The target was a DnaJ domain-containing protein from Oceanospirillaceae. Its site was a largely helical surface, with aromatic and aliphatic side chains alongside a few charged ones, and the binder was a nanobody (VHH). Every structure and outcome described here came from computational prediction, and none was measured.

Target sequence: MHNPIIAIALATLRKHPTGFDEYTLIKAAEFAGIFDAINSPPELALFQKHFLTMNALYQLQASFWEDEQLYLSISAMHIYLESHLETHLETQHINAADFISSDTTTQTLPQQSRNEALSSYYLDWSQYDNADEASVSQLLNSFWERFLNPQQYNEALAVLEISEQSPDKITIKRQFRQLAAQHHPDKGGDPDTFIAIREAYELLT

Starting nanobody: QLQLVESGGGLVQAGGSMRLSCAASRNIEFAGMGWHRQAPGKQRELVAKILLDETNYADSVKGRFTISRDNTKNTVYLQMNSLKVEDTAVYYCAAAPSPHLNIYWGQGTQVTVSS

Predicted starting complex, target first:
Amino acid sequence: MHNPIIAIALATLRKHPTGFDEYTLIKAAEFAGIFDAINSPPELALFQKHFLTMNALYQLQASFWEDEQLYLSISAMHIYLESHLETHLETQHINAADFISSDTTTQTLPQQSRNEALSSYYLDWSQYDNADEASVSQLLNSFWERFLNPQQYNEALAVLEISEQSPDKITIKRQFRQLAAQHHPDKGGDPDTFIAIREAYELLT
Amino acid sequence: QLQLVESGGGLVQAGGSMRLSCAASRNIEFAGMGWHRQAPGKQRELVAKILLDETNYADSVKGRFTISRDNTKNTVYLQMNSLKVEDTAVYYCAAAPSPHLNIYWGQGTQVTVSS
Repeated sequence: MHNPIIAIALATLRKHPTGFDEYTLIKAAEFAGIFDAINSPPELALFQKHFLTMNALYQLQASFWEDEQLYLSISAMHIYLESHLETHLETQHINAADFISSDTTTQTLPQQSRNEALSSYYLDWSQYDNADEASVSQLLNSFWERFLNPQQYNEALAVLEISEQSPDKITIKRQFRQLAAQHHPDKGGDPDTFIAIREAYELLT
Repeated sequence: QLQLVESGGGLVQAGGSMRLSCAASRNIEFAGMGWHRQAPGKQRELVAKILLDETNYADSVKGRFTISRDNTKNTVYLQMNSLKVEDTAVYYCAAAPSPHLNIYWGQGTQVTVSS
């Protein structure tokens, strides 16, 4: 399905060789009149803009990978082509490790299971077509409560056996690796325990 | 990429008022924003959250605390009135910029309410 935001996203990638955030692309699409036909209530309108934007990005990700073997990294705060970022940092004589934000857990590998799940979701137009004010309001409330709910956060820390209340990402990753190795199904570990460890890690990172 | 810096904490007498600020390094217009707190020896708890124009509060602070934001300054506020000794905690700003992505946390600001 044709998405007019794809052309805008390509232009935005050229303008921002170190990347951009979702907000930047949504505003560029808004300026181009893409969202002028959206007359929905505020929460549904936000969902519609978000979905159309992410759909365009995941279509581009697939296209770049299939046609050019280039990886488009997608997160809300940092969208970039890895080759463009590396070339730009080298031209500026900047160490890539010093630039890469610790808050982006984006891997360079396109097969990461979180990316695959998000790609599958955002490339499915039925998620957009079936959304209405009530279902979006319910989704947003449920989703934000899970992410801002300290009970779920604290439970995930307990699964990873982390007693610190605000551990850094290095600590979380280290505990995950240790526990995942202990409980791996290939070594006779309990599959339910291994799944819980993975889910806790995904929640915390 | 997203940095959150809390300010405005300190020492205040019971019954007093204080306003906390959380400055974000990027635009927060579409982000879910919140304040959590952690008292000594306790788990971190939600205090208030805001998405678009909808706010929600913990029962213990309803009527006393108000969350608000100024998108032009990329700043979220927590106005705390009628402060009690039990409000003493480290207060953390939190941001959820997208339903599928990481939660970003500030480093926290200490609020101490003396009797």

Residues are numbered sequentially along each chain, without an antibody numbering scheme. In the starting model, the nanobody's CDR1 loop lay against target Y23, CDR2 reached target L46 and L140, and CDR3 met target M77, F143, W144 and F147. Each variant was made from the working design, meaning the best nanobody so far, and was compared with it.

N102W put a large aromatic ring in CDR3, where the asparagine had rested against target T205 and hydrogen-bonded to its backbone. The mutation was predicted to destabilize the complex. No reliable pose emerged, so the tryptophan's contacts were unknown. A compact amide can approach a backbone closely, and the much bulkier indole may have been unable to take its place.

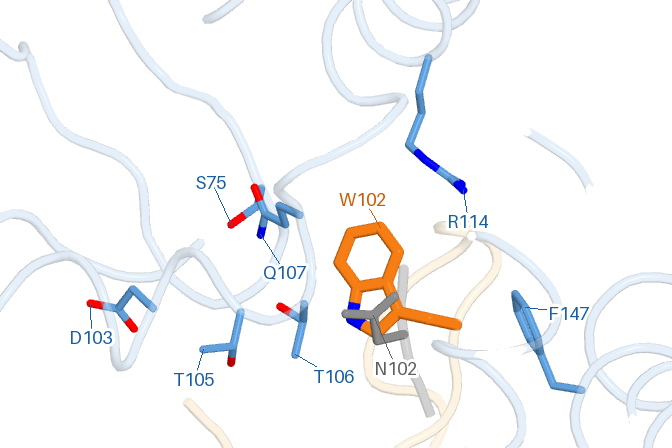
N102W is shown with the old side chain in gray, the new one in orange and target residues, including S75, Q107, R114 and F147, in blue. These views use one predicted model apiece and draw its polar contacts as dashes; the text goes by what most predictions agree on, which may be fewer bonds.

In CDR1, E29T shortened a glutamate that lay against target Y23 and formed a hydrogen bond with it. The prediction was a less stable complex, and the nanobody could not be placed with confidence. Threonine can also form hydrogen bonds, but it may have lacked the reach to meet the tyrosine.

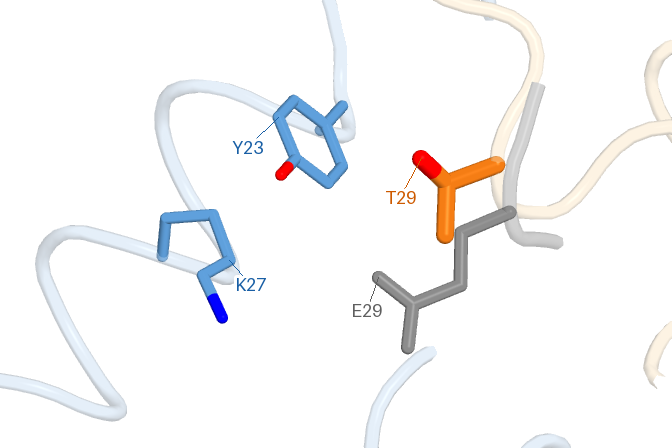
E29T is shown with target Y23 and K27.

P97R replaced a CDR3 proline in contact with target M77. This change was predicted to destabilize the complex, and it gave no trustworthy picture of the new contacts. Proline restrains the backbone and offers a small nonpolar surface suited to a methionine neighbor. A flexible, charged arginine plausibly gave up both advantages.

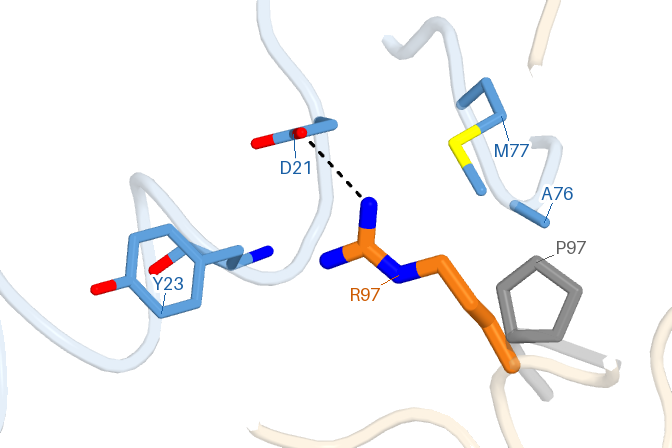
P97R is shown among target D21, Y23, A76 and M77.

K49M removed the charge from a CDR2 lysine that had no consistent contact with the target. Methionine here was predicted to destabilize the complex. With no clear contact to lose and no dependable pose for the variant, the contacts did not explain the result.

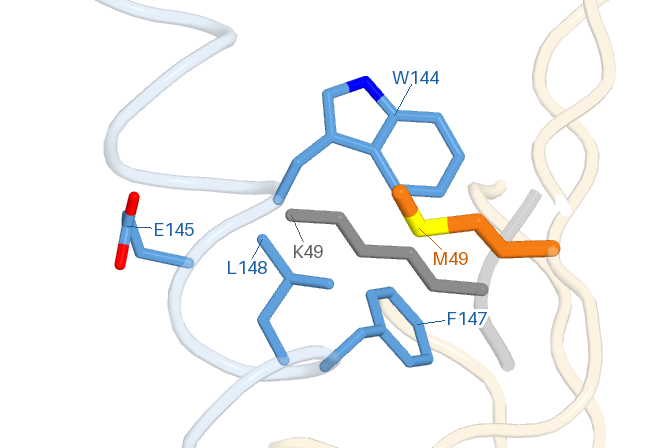
K49M is shown with target W144, E145, F147 and L148.

N27D exchanged an amide for a carboxylate at a CDR1 position resting against target Y23. The modelled complex lost stability, and its geometry was uncertain. Because the two side chains are nearly the same shape, the likely cause was chemical: aspartate adds a negative charge and cannot donate a hydrogen bond as asparagine does.

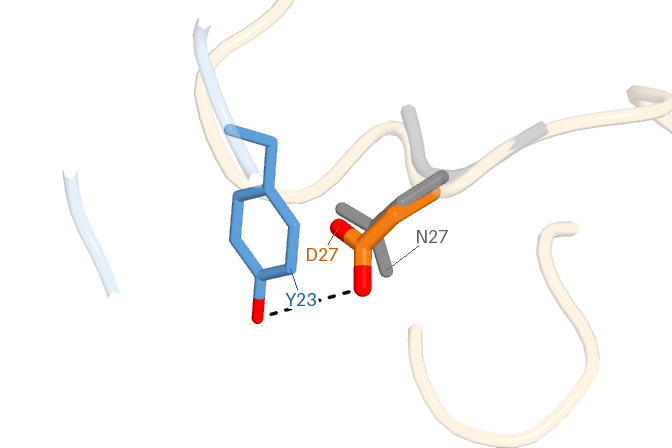
N27D is shown beside target Y23.

L51I moved the branch point of a CDR2 side chain that touched target L140. It was predicted to destabilize the complex, so the starting nanobody remained the working design. The pose was too uncertain to assign contacts. Both residues are hydrophobic and equal in size, which suggested that shape mattered at this position.

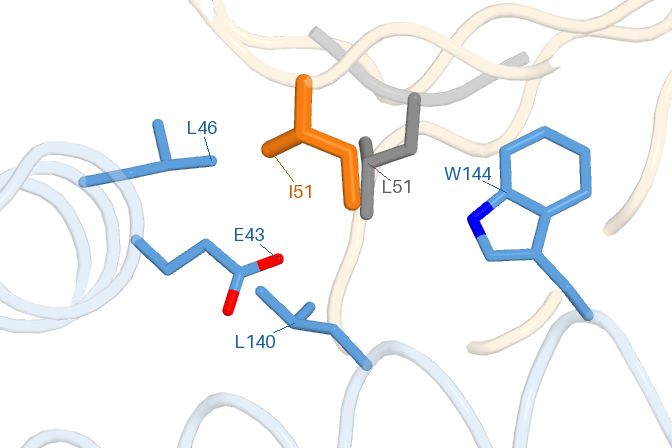
L51I is shown with target E43, L46, L140 and W144.

I103G removed a CDR3 side chain that lay against target F147. The mutation was predicted to stabilize the complex and was carried into the working design. Glycine only grazed target F143 and F147, so its own contacts did not account for the gain. Removing bulk, or freeing the backbone, may have let the loop settle differently against the target's aromatic rings.

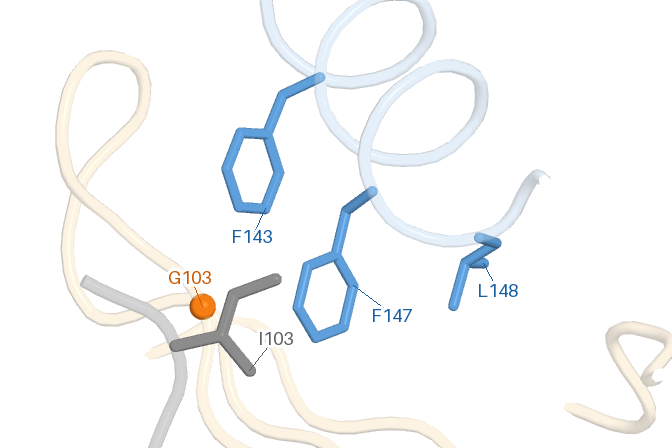
I103G is shown with target F143, F147 and L148.

P99F changed a CDR3 proline that, in the updated working design, touched target H50, L139 and L140. Phenylalanine was predicted to stabilize the complex greatly, and the working design became P99F+I103G. The ring kept the proline's partners and also reached target L46, F47 and V136, probably filling a mostly hydrophobic pocket that proline had only partly occupied.

The pose shifted as well. Nanobody H100 left target Y121, met H50 and gained a hydrogen bond to E22, while nanobody L52 came against target E43. Nanobody S98 lost its hydrogen bond to target H50, and nanobody A96 lost touch with target F143. Some of the benefit may therefore have come from the wider rearrangement.

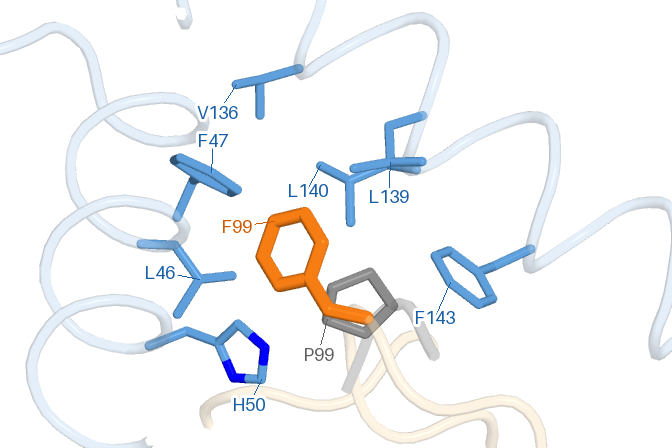
P99F is shown among target L46, F47, H50, V136, L139, L140 and F143.

L51M put a longer, unbranched side chain in place of the CDR2 leucine next to target L140. A loss of stability was predicted. Methionine still touched L140 and also reached target W144, but nanobody framework residue W105 lost contact with target L148. Together with L51I, this suggested that leucine's particular shape suited the position, and that an added contact need not improve the whole interface.

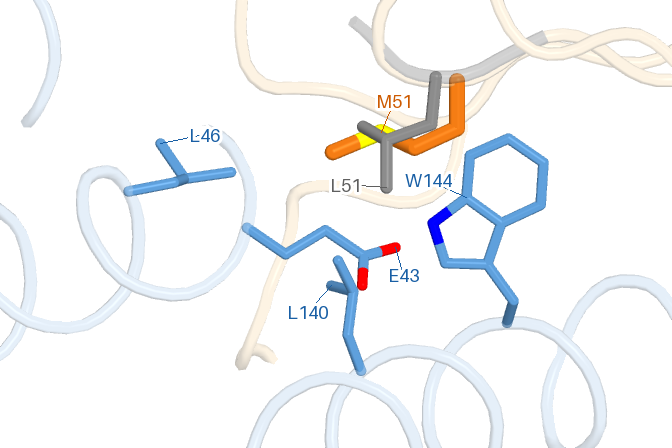
L51M is shown with target E43, L46, L140 and W144.

G34K added a long, charged side chain in CDR1, where glycine had only brushed target W144. It was predicted to destabilize the complex severely. Lysine made fuller contact with the tryptophan, but perhaps at the price of crowding it or partly burying a charge. A glycine at an interface can be useful for the room it leaves.

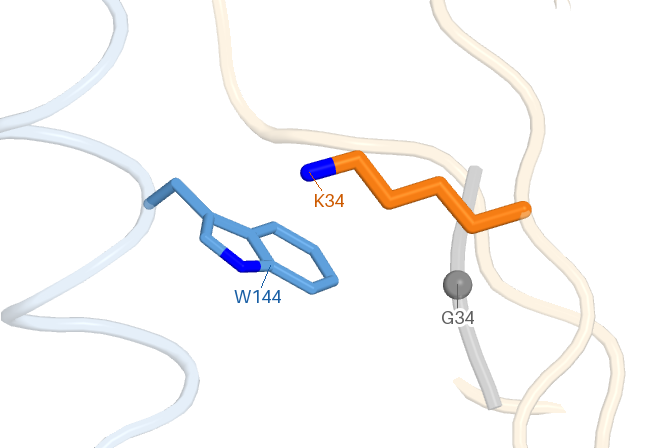
G34K is shown beside target W144.

A96N enlarged a CDR3 alanine that sat against target W144. The modelled complex became more stable, making A96N+P99F+I103G the working design. Asparagine kept the contact with W144 and extended to target F147, and nanobody L101 gained contact with target R146. No new hydrogen bond was seen, so the likely benefit was a closer fit of the amide against the aromatic rings.

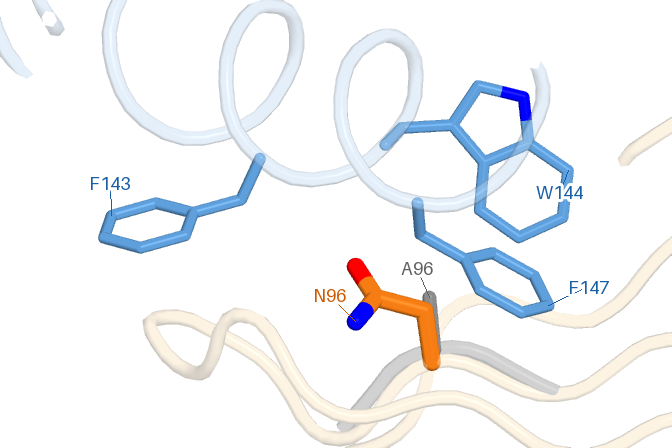
A96N is shown with target F143, W144 and F147.

H100G removed a CDR3 histidine side chain that hydrogen-bonded to target E22 and lay against target H50 and A76. A large destabilization of the complex was predicted. Glycine made only glancing contact with target F143, and the pose moved. Nanobody R26, H36 and L51 gained contacts with target M77, W144 and E43, respectively. Meanwhile nanobody N27 lost a hydrogen bond to target Y23, and nanobody L101 parted from target F143 and R146. The histidine probably served as an anchor, combining a directional bond with a ring that fitted its neighbors.

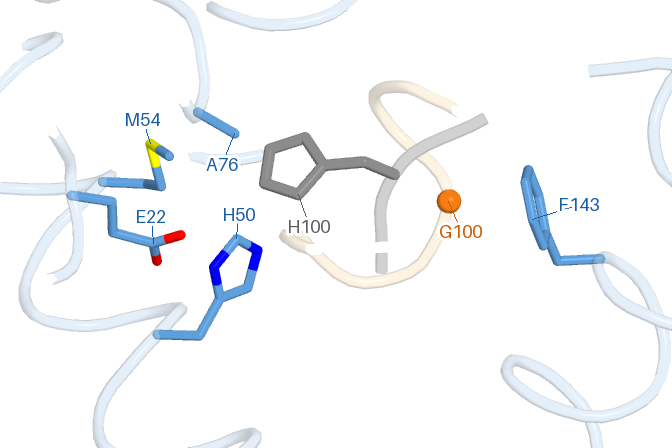
H100G is shown among target E22, H50, M54, A76 and F143.

F99S put a small polar residue in place of the CDR3 phenylalanine surrounded by target L46, F47, H50, V136, L139 and L140. Serine was predicted to destabilize the complex sharply, and no credible pose was obtained. Proline and serine had now both fared far worse than phenylalanine, supporting the inference that this pocket favored a large nonpolar side chain.

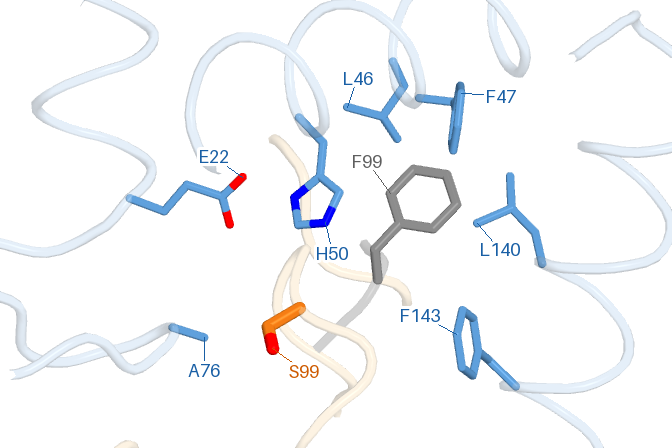
F99S is shown with target residues including L46, F47, H50, L140 and F143.

F30M replaced a CDR1 aromatic ring in contact with target Y23, I26 and L46. Predicted stability was essentially unchanged, and the working design kept phenylalanine. Methionine reached the same partners, suggesting that this patch needed hydrophobic bulk but not necessarily a ring.

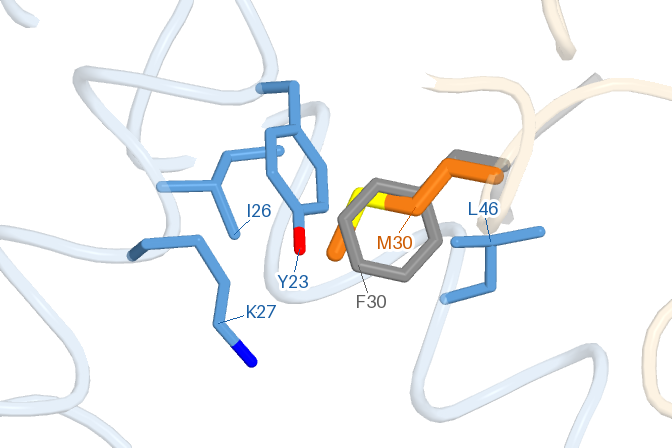
F30M is shown with target Y23, I26, K27 and L46.

L101I altered the branching of a CDR3 leucine lying against target F143 and R146. It was predicted to leave the complex about as stable as before and was not carried forward. Isoleucine preserved both contacts. The same exchange had been unfavorable at nanobody position 51, so whether a mutation counts as conservative appeared to depend on its surroundings.

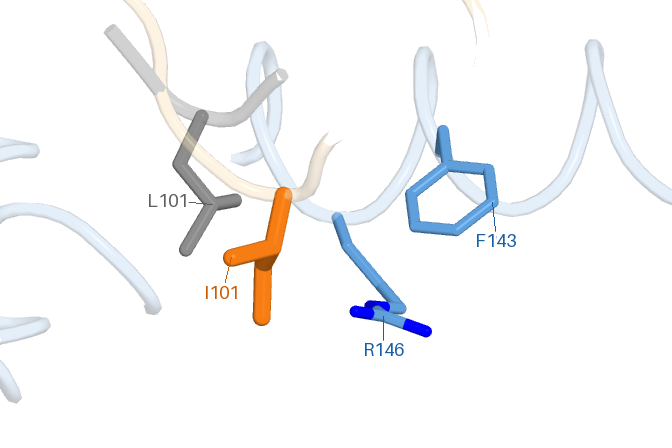
L101I is shown with target F143 and R146.

Y104L replaced a CDR3 tyrosine that made only light contact with target M77 and F147. The mutation was predicted to destabilize the complex. Leucine still skimmed F147 but no longer reached M77, and nanobody L52 lost contact with target L46. The tyrosine may have helped to orient the nanobody, although such faint contacts offered only a partial explanation.

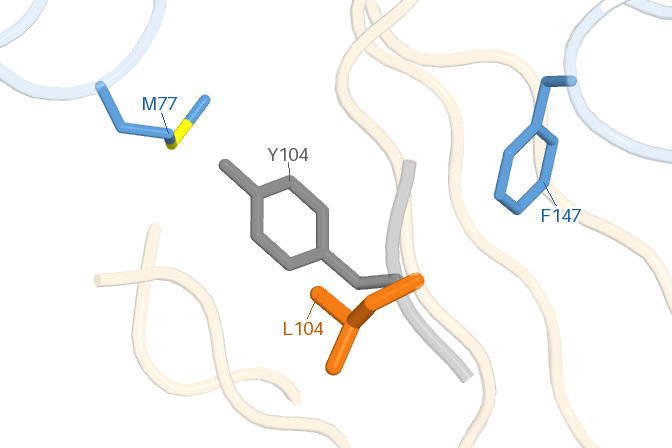
Y104L is shown with target M77 and F147.

The best design overall was A96N+P99F+I103G, with all of its mutations in CDR3. It was predicted to form a far more stable complex than the starting nanobody, and its interface was modelled with confidence.

Final nanobody: QLQLVESGGGLVQAGGSMRLSCAASRNIEFAGMGWHRQAPGKQRELVAKILLDETNYADSVKGRFTISRDNTKNTVYLQMNSLKVEDTAVYYCAANPSFHLNGYWGQGTQVTVSS

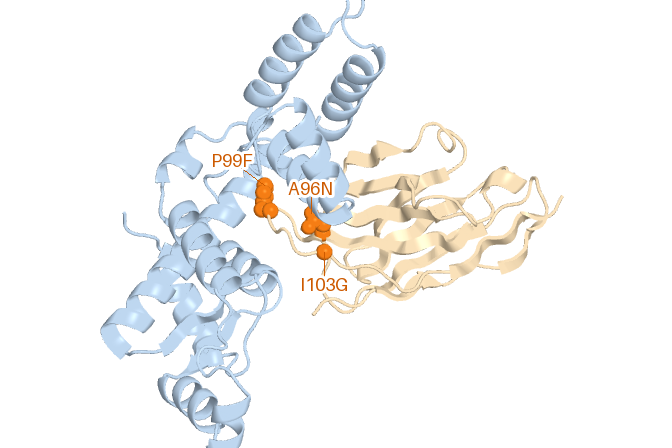
The whole final complex is shown with the target in pale blue, the nanobody in pale orange and the side chains that differ from the start as orange spheres.

Against this target, the predictions favored a binder anchored through CDR3. Position 99 called for a large hydrophobic side chain, with phenylalanine the best of those tried, to sit among target L46, F47, H50, V136, L139 and L140. Beside it, histidine at 100 supplied a hydrogen bond to target E22 and a ring against target H50. Around target W144 and F147, the models preferred modest size: asparagine over alanine at binder position 96, but glycine over the larger residues tried at 34 and 103.

Around that core, the predictions favored keeping binder N27 and E29 as hydrogen-bond partners for target Y23, with E29 also forming a salt bridge to target K27. They preferred leucine at 51 against target L140 and proline at 97 against target M77. Binder positions 30 and 101 each tolerated another hydrophobic residue of similar size, whereas K49, N102 and Y104 each fared better than the one replacement tried. The changes most strongly disfavored were putting a small polar residue at 99, removing the side chain at 100, and placing a long, charged residue at 34 against target W144.